# Fitting a nanobody to a ketosteroid isomerase homolog

The target, a ketosteroid isomerase homolog from Ohtaekwangia: MSTQDETQAINTLIDEYGKALNTADSQSIIDLYSDEGLFFPNHYRTINKHHLISKSGTFLKNNHFSIVFEIKDVVANGEFAFVQSTSTTTVRNLEEEKGVTKTSRDLFVLRKEQNLWKIYRYIFNDMHK

The starting binder, a nanobody: QVQLQESGGGLVQAGGSLRLSCAASGRTSDIVQMGWFRQAPGKEREFVAAVADFIGFTYYADSVKGRFTISRDNAKNTVFLQMNSLKPEDTAVYYCAGRVYNPDNSGRSTTIYWGKGTQVTVSS

Folding the sequences together gives this model.
């Protein structure tokens, strides 16, 4: 595949991840992760695929979670790729039913498995404007 | 159905620190957010800080950012509020709150439960 084709496939993966999060589609979220995939949330323990299966849908739905990713850089080399993005996340606030919005920097490590890109590692941290 | 018990309030001099705790019991598996509100005499209750479950999404009122830190012990369904650099205007009754989802299949309705409050007094 050409570099342009790989970049498009990677962009599609990130878009599918955002869509799955925004629709609280736990099965789609899990299918996008490698079996050895890890998620590193801000100030929380590392989350593996088992915890994603058990908790993600309930959290996303009940907090009215929404996210927008903006890809900043994609570097693919062999079976690995690295994606830098920023994200804007909104959840229902405790007091008012309005959203609370935060901006983060994201780093994805993707691994190509059976000719499909999967999320191998995902980490983010909070940004101030 | 969900009971919230605050502790850790007291009297402290300006510039000092206090750590509040809130332990949840009952239907704790249904708690989706926990947090703190405060009410000074003659004022409306105001938001202080909250943490959303499982990914540690924390957020704060502007008046306490950088001075207060919320944290959670997931094993015990307990949240903490570390209050540093306290000012006399932080004097209030601090209330723990928990948003709990109602276990219908929609996941759309939630209820807020409140603790009884703990007094924090910051002297000049």
């Amino acid at each position: 595949m050409s570099t342009q084709d790989e970049t498009q496939a990677i962009n599609t993966l990130i878009d599918e991840y955002g869509k799955a999060l925004n629709t609280a589609d736990s099965q789609s979220i899990i299918d996008l992760y490698s079996d050895e995939g890890l998620f590193f949330p801000n100030h929380y323990r590392t989350i593996n695929k088992h915890h994603l299966i058990s908790k993600s849908g309930t959290f996303l739905k009940n907090n009215h979670f929404s996210i927008v990713f903006e890809i900043k850089d994609v570097v693919a080399n062999g079976e690995f790729a690295f994606v830098q993005s920023t994200s804007t996340t909104t959840v229902r606030n405790l007091e008012e039913e309005k959203g609370v919005t935060k901006t983060s920097r994201d780093l994805f490590v993707l691994r190509k498995e059976q000719n499909l890109w999967k999320i191998y590692r995902y980490i983010f941290n909070d940004m101030h404007k | 159905q969900v009971q919230l018990q605050e502790s850790g309030g007291g009297l402290v001099q300006a510039g000092g620190s206090l750590r509040l705790s809130c332990a949840a019991s009952g239907r704790t598996s249904d708690i989706v957010q926990m947090g703190w509100f405060r009410q000074a005499p003659g004022k409306e209750r105001e938001f202080v800080a909250a943490v959303a479950d499982f990914i540690g999404f924390t957020y704060y009122a502007d008046s306490v950012k950088g001075r207060f830190t919320i944290s959670r012990d997931n094993a015990k369904n307990t949240v903490f509020l570390q209050m540093n650099s306290l000012k006399p205007e932080d004097t209030a009754v601090y209330y723990c709150a928990g948003r709990v989802y109602n276990p219908d299949n929609s996941g759309r309705s939630t209820t807020i439960y409140w603790g009884k409050g703990t007094q924090v007094t910051v002297s000049s």

The site spans a helical stretch of the target carrying Phe59, Asn62 and Asn63, strands carrying Arg92, Val100 and Lys102, and loops around Tyr44 and Leu94. The binder meets it with its three CDR loops and some framework. Numbering is sequential along each chain and follows no antibody scheme.

All structures and binding outcomes here come from computation, not measurement. Each variant is made from, and compared with, the incumbent, the best design so far.

## 1. Gly98 to Val

Q: What happens when we mutate the binder's Gly98 to Val in CDR3?

A: Predicted affinity is about the same. Neither residue makes a lasting contact with the target, and the starting design remains the incumbent.

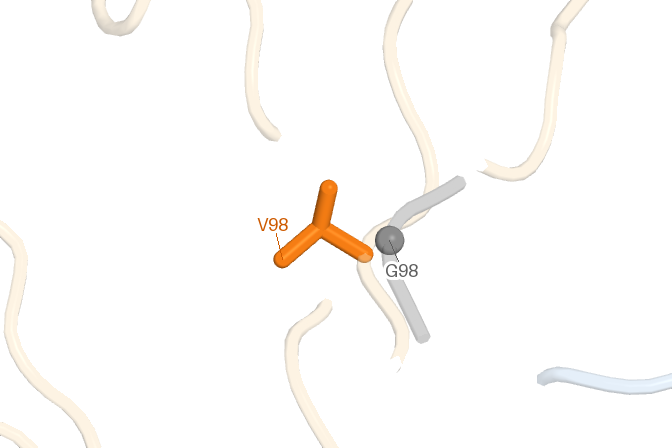
Gly98 to Val, with no target residue near enough to draw; close-ups show the old side chain in gray, the new in orange and target residues in blue. Dashes in these pictures mark polar contacts in a single prediction; only those that persist from model to model count as bonds in the text.

## 2. Positions 35, 56, 107 and 110

Q: What about Gly35 to Asp, Gly56 to Ser, Gly107 to Asp and Thr110 to Val together?

A: Predicted affinity is much lower, so the incumbent stays. In order, the original residues only graze target Leu94, Asn42, Lys61 with Asn62, and Arg92. The variant cannot be placed reliably. Side chains replacing glycines may crowd the interface, but no single mutation can be blamed.

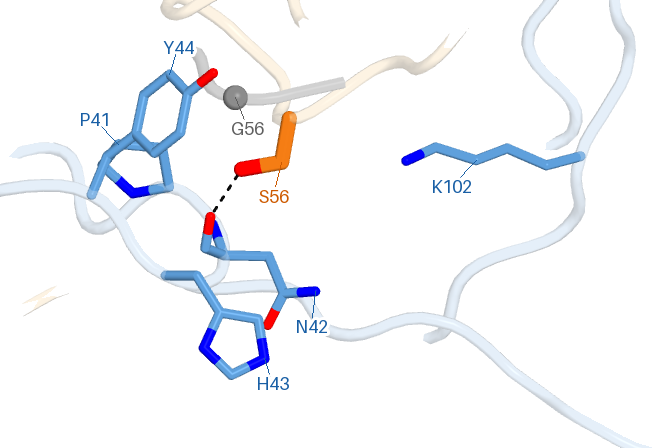
Gly56 to Ser, with target Pro41, Asn42, His43, Tyr44 and Lys102.

## 3. Tyr59 to Pro

Q: How does Tyr59 to Pro in CDR2 fare?

A: It is expected to reduce affinity sharply and is dropped. The tyrosine rests against target Asn93 and Val100 and hydrogen-bonds to the Leu94 backbone. With proline, no credible complex emerges, plausibly because it lacks the aromatic ring and hydroxyl.

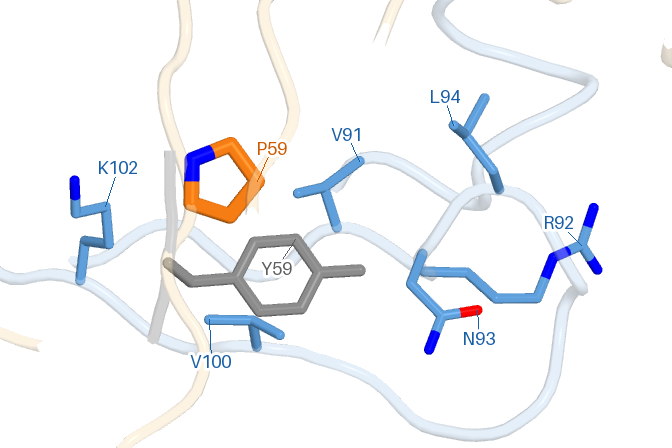
Tyr59 to Pro, with target Val91 through Leu94, Val100 and Lys102.

## 4. Positions 33, 54, 55 and 110

Q: Suppose we combine Gln33 to Ala, Phe54 to Ile, Ile55 to Leu and Thr110 to Arg?

A: Predicted affinity is far lower, and none is kept. Gln33 hydrogen-bonds to target Asn63 and the Arg92 backbone, while Phe54 and Ile55 cover a hydrophobic patch around target Phe59. The variant's placement is uncertain. Lost hydrogen bonds, altered packing or a positive charge near target Arg92 could each contribute.

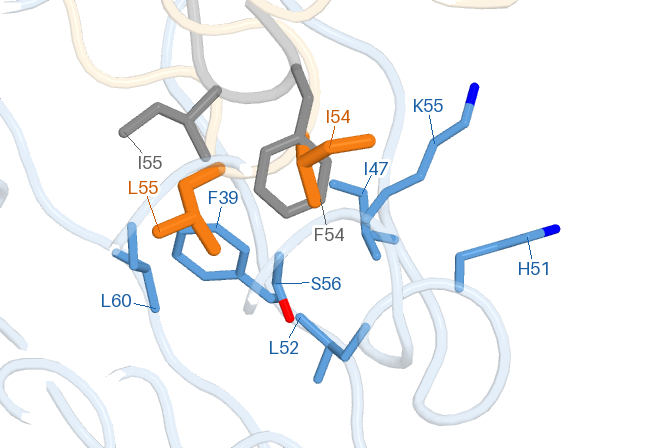
Phe54 to Ile and Ile55 to Leu, with target residues including Phe39, Ile47, Leu52 and Lys55.

## 5. Val32 to Met

Q: What does Val32 to Met do in CDR1?

A: It leaves predicted affinity essentially unchanged. The longer, flexible methionine lies against target Asn62 just as valine does and finds no new partner. Val32 stays.

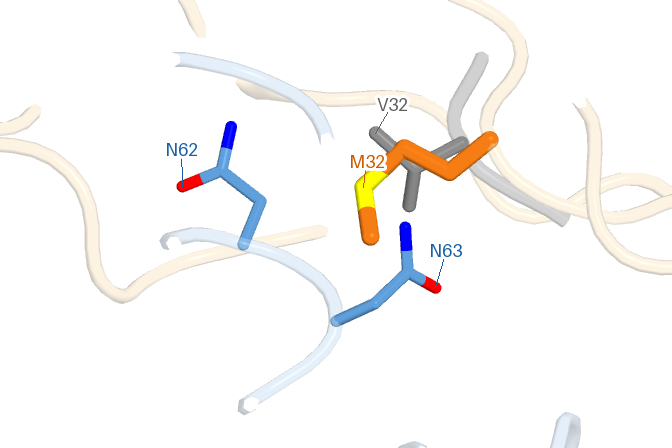
Val32 to Met, with target Asn62 and Asn63.

## 6. Thr110 to Glu

Q: And Thr110 to Glu in CDR3?

A: Predicted affinity hardly moves, so Thr110 stays. Threonine brushes target Arg92, whereas glutamate forms a salt bridge with it but also approaches target Glu96. Attraction and repulsion may cancel, a reason to check every neighbor of a new charge.

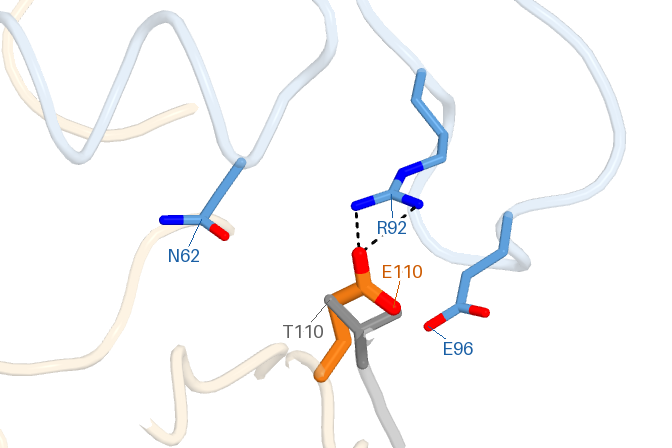
Thr110 to Glu, with target Asn62, Arg92 and Glu96.

## 7. Arg99 to Gln

Q: What follows from Arg99 to Gln in CDR3?

A: The mutation is expected to reduce affinity and is set aside. Arginine sits near the like charge of target Arg92, yet it also packs against that residue and Leu94 and hydrogen-bonds to the Leu94 backbone. Glutamine yields no dependable model of the complex. Arginine's long reach is probably worth more than the repulsion costs.

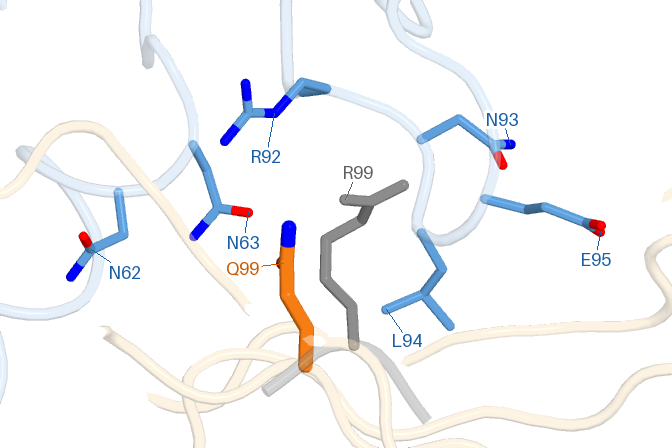
Arg99 to Gln, with target Asn62, Asn63 and Arg92 through Glu95.

## 8. Tyr101 to Asn

Q: How about Tyr101 to Asn in the same loop?

A: Predicted affinity is much higher, and this variant becomes the incumbent. Tyrosine leans on target Thr58 and Asn62, while asparagine only skims Asn62. Elsewhere, binder Ile112 gains packing against target Leu94. Removing the bulky ring may let CDR3 settle more favorably, even with less contact at this position.

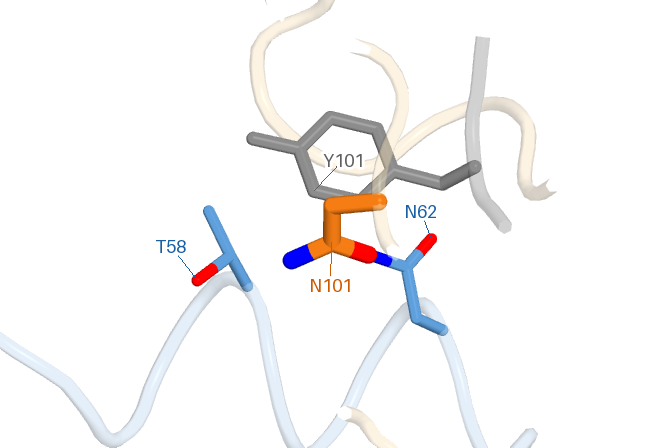
Tyr101 to Asn, with target Thr58 and Asn62.

## 9. Tyr59 to Val

Q: What do we get from Tyr59 to Val?

A: Much lower predicted affinity, so the tyrosine stays. No trustworthy binding arrangement is found. Valine is presumably too short to span target Asn93 and Val100, and its side chain cannot hydrogen-bond to Leu94. This suggests that proline's backbone constraints are not needed to explain variant 3.

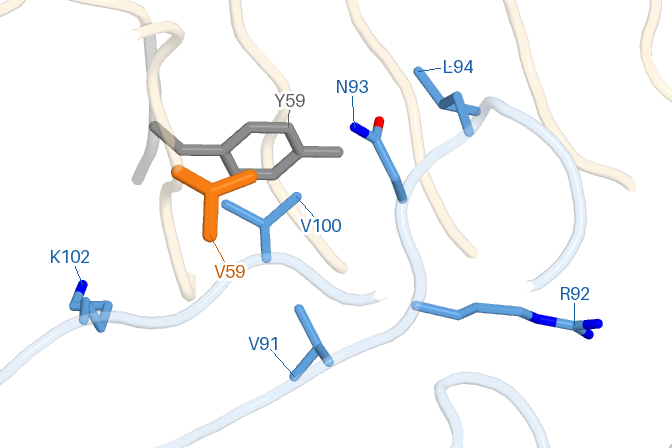
Tyr59 to Val, with target Val91 through Leu94, Val100 and Lys102.

## 10. Positions 35, 57, 101 and 106

Q: What if we make Gly35 to Ser, Phe57 to Thr, Asn101 to Met and Ser106 to Gln?

A: Together they are expected to reduce affinity greatly, and the incumbent stands. Phe57 lies across target Thr89, Val91, Val100 and Lys102, while the other positions make little or no contact. Losing that ring is a likely cause, but the mutations are not separated and the variant's geometry is unresolved.

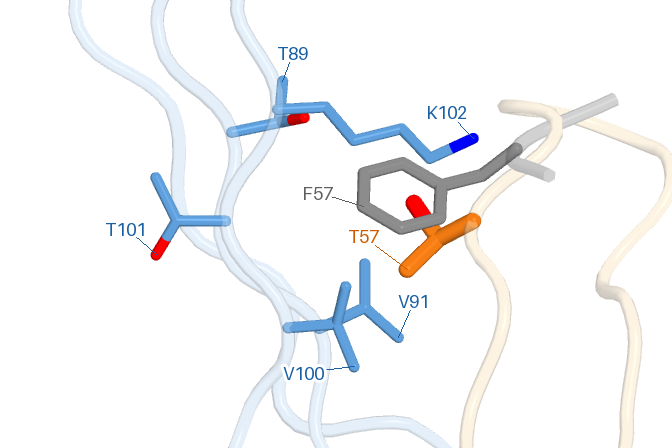
Phe57 to Thr, with target Thr89, Val91, Val100, Thr101 and Lys102.

## 11. Ser109 to Pro

Q: What is the effect of Ser109 to Pro in CDR3?

A: It is expected to enhance affinity and joins Asn101 in the incumbent. Serine has no persistent target contact. Proline lightly touches target Asn62, and neighboring binder Thr110 now packs there too. Proline restricts the backbone and may hold the loop in a suitable shape.

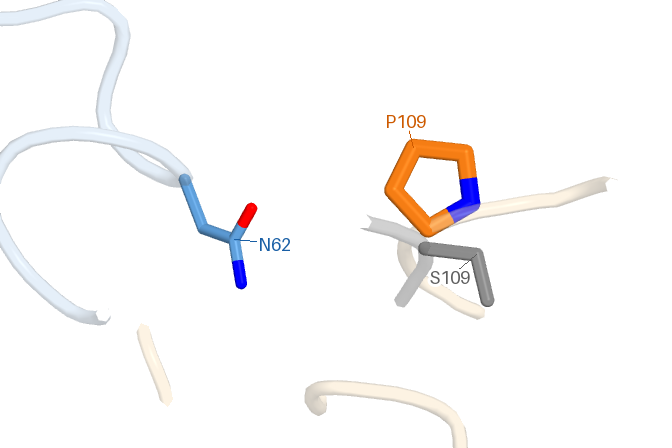
Ser109 to Pro, with target Asn62.

## 12. Val32 to Ile

Q: Where does Val32 to Ile take us?

A: Predicted affinity is lower, and the incumbent is unchanged. Isoleucine keeps valine's packing against target Asn62 and Asn63, reaches Phe59 and adds a backbone hydrogen bond to Asn63. Among other shifts, binder Gln33 and Arg99 lose hydrogen bonds to the target backbone, and Arg99 nears the like-charged target Arg92. With both gains and losses, the contacts give no clear explanation.

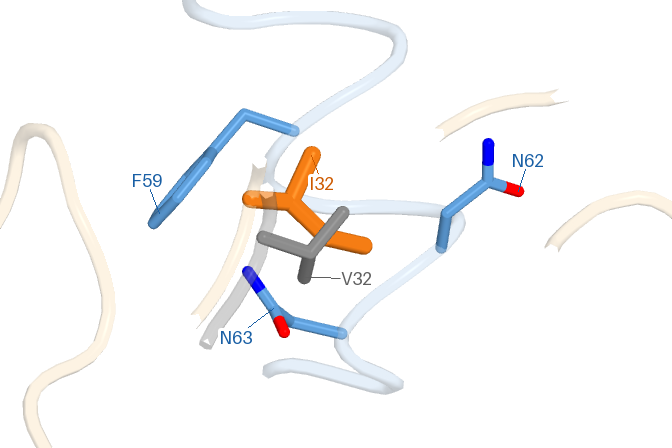
Val32 to Ile, with target Phe59, Asn62 and Asn63.

## 13. Positions 32, 52, 105 and 112

Q: How do Val32 to Ile, Ala52 to Val, Asn105 to Pro and Ile112 to Leu fare together?

A: Predicted affinity is higher, and all four enter the incumbent. Ile32 and Val52 both gain packing against target Phe59, where Ala52 only grazed Asn63. Position 105 still has no stable contact, and Leu112 touches target Leu94 less than isoleucine did. Fuller hydrophobic cover of Phe59 may help. Since Ile32 alone lowers predicted affinity, the gain needs at least one companion, but we cannot say which.

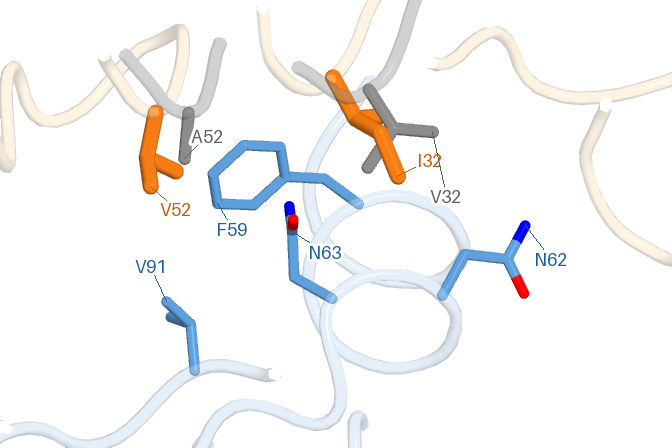
Val32 to Ile and Ala52 to Val, with target Phe59, Asn62, Asn63 and Val91.

## 14. Positions 32, 35, 59 and 99

Q: What comes of Ile32 to Ala, Gly35 to Asp, Tyr59 to Val and Arg99 to Phe?

A: Predicted affinity is far lower, and the set is discarded. In the incumbent, Tyr59 and Arg99 hydrogen-bond to the target's Leu94 backbone, and Arg99 forms a salt bridge with Glu96. Neither replacement side chain can do this, and no convincing complex results. Given variant 9, Val59 alone might account for the loss.

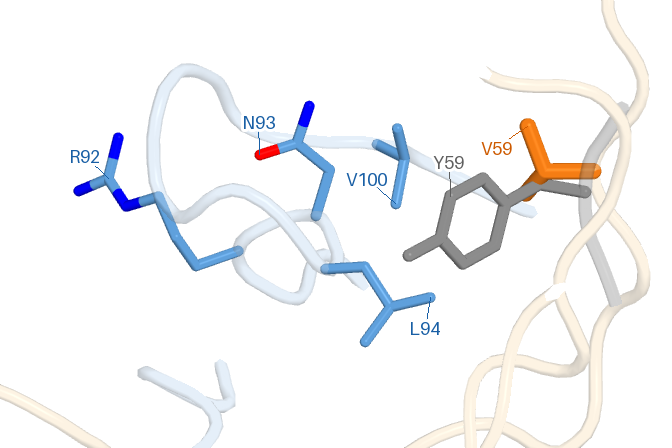
Tyr59 to Val, overlaid on the earlier design's pose, with target Arg92, Asn93, Leu94 and Val100.

## 15. Asp53 to Leu

Q: What happens with Asp53 to Leu in CDR2?

A: Predicted affinity stays about level, and Asp53 remains. Aspartate skims target Tyr44 and Phe59, leucine only Phe59. Gains elsewhere, including a salt bridge from binder Asp30 to target Lys55, may be offset as binder Phe54 loses its packing against target Ile47 and Leu52.

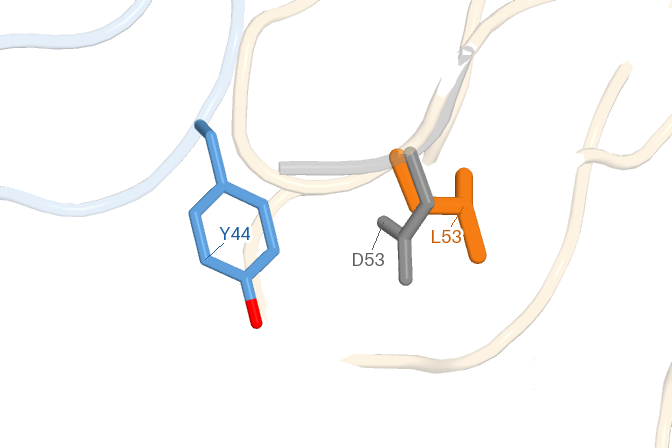
Asp53 to Leu, with target Tyr44.

## 16. Positions 56, 58, 59 and 110

Q: And Gly56 to His, Thr58 to Glu, Tyr59 to Met and Thr110 to His?

A: This combination is expected to reduce affinity steeply and is not kept. In the incumbent, binder Thr58 hydrogen-bonds to target Lys102, Tyr59 to the target's Leu94 backbone, and Thr110 to target Glu96. The variant cannot be positioned with confidence. The result fits the other replacements of Tyr59, though any of these mutations may contribute.

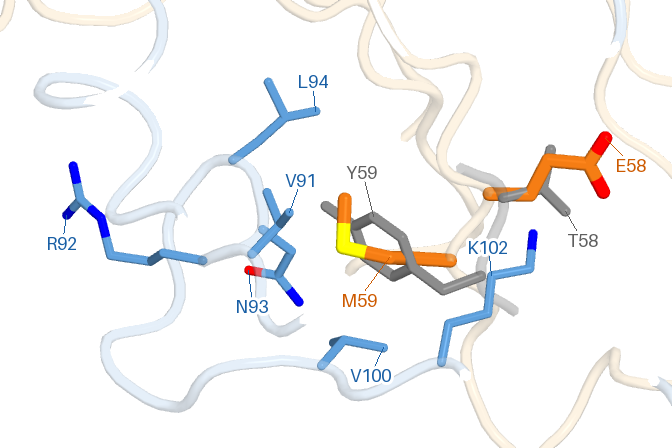
Tyr59 to Met and Thr58 to Glu, with target Val91 through Leu94, Val100 and Lys102.

## The resulting design

Variant 13 is the best overall, with a confidently modelled interface and much higher predicted affinity than the start. It carries Val32 to Ile, Ala52 to Val, Tyr101 to Asn, Asn105 to Pro, Ser109 to Pro and Ile112 to Leu.

Its sequence: QVQLQESGGGLVQAGGSLRLSCAASGRTSDIIQMGWFRQAPGKEREFVAAVVDFIGFTYYADSVKGRFTISRDNAKNTVFLQMNSLKPEDTAVYYCAGRVNNPDPSGRPTTLYWGKGTQVTVSS

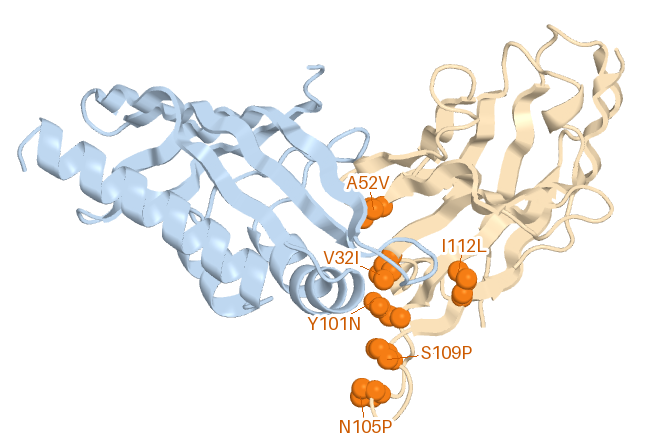
The final complex, with the target in pale blue, the binder in pale orange and side chains that differ from the start as orange spheres.

## What this target wants

Around target Leu94, the predictions favor side chains that both pack and hydrogen-bond to the target backbone. Single mutations support binder Tyr59 and Arg99 directly. Gln33 plays a similar role in the model, with Phe37 and Ala50 adding nonpolar contact.

They also favor hydrophobic cover of target Phe59 by binder Ile32, Val52, Phe54 and Ile55, and an aromatic Phe57 over the target's strands, beside binder Thr58 and its hydrogen bonding to target Lys102. This evidence is less direct, resting on contacts and combined mutations. In CDR3, near target Asn62, they prefer a small polar asparagine to tyrosine at 101, and proline to serine at 109.

The predictions argue against replacing Tyr59, shortening Arg99 to glutamine or introducing Ile32 alone. Replacing Gly35 or Gly56 calls for caution, although both change only alongside other mutations. A new salt bridge amid mixed charges, as with Glu110, is not by itself expected to enhance affinity.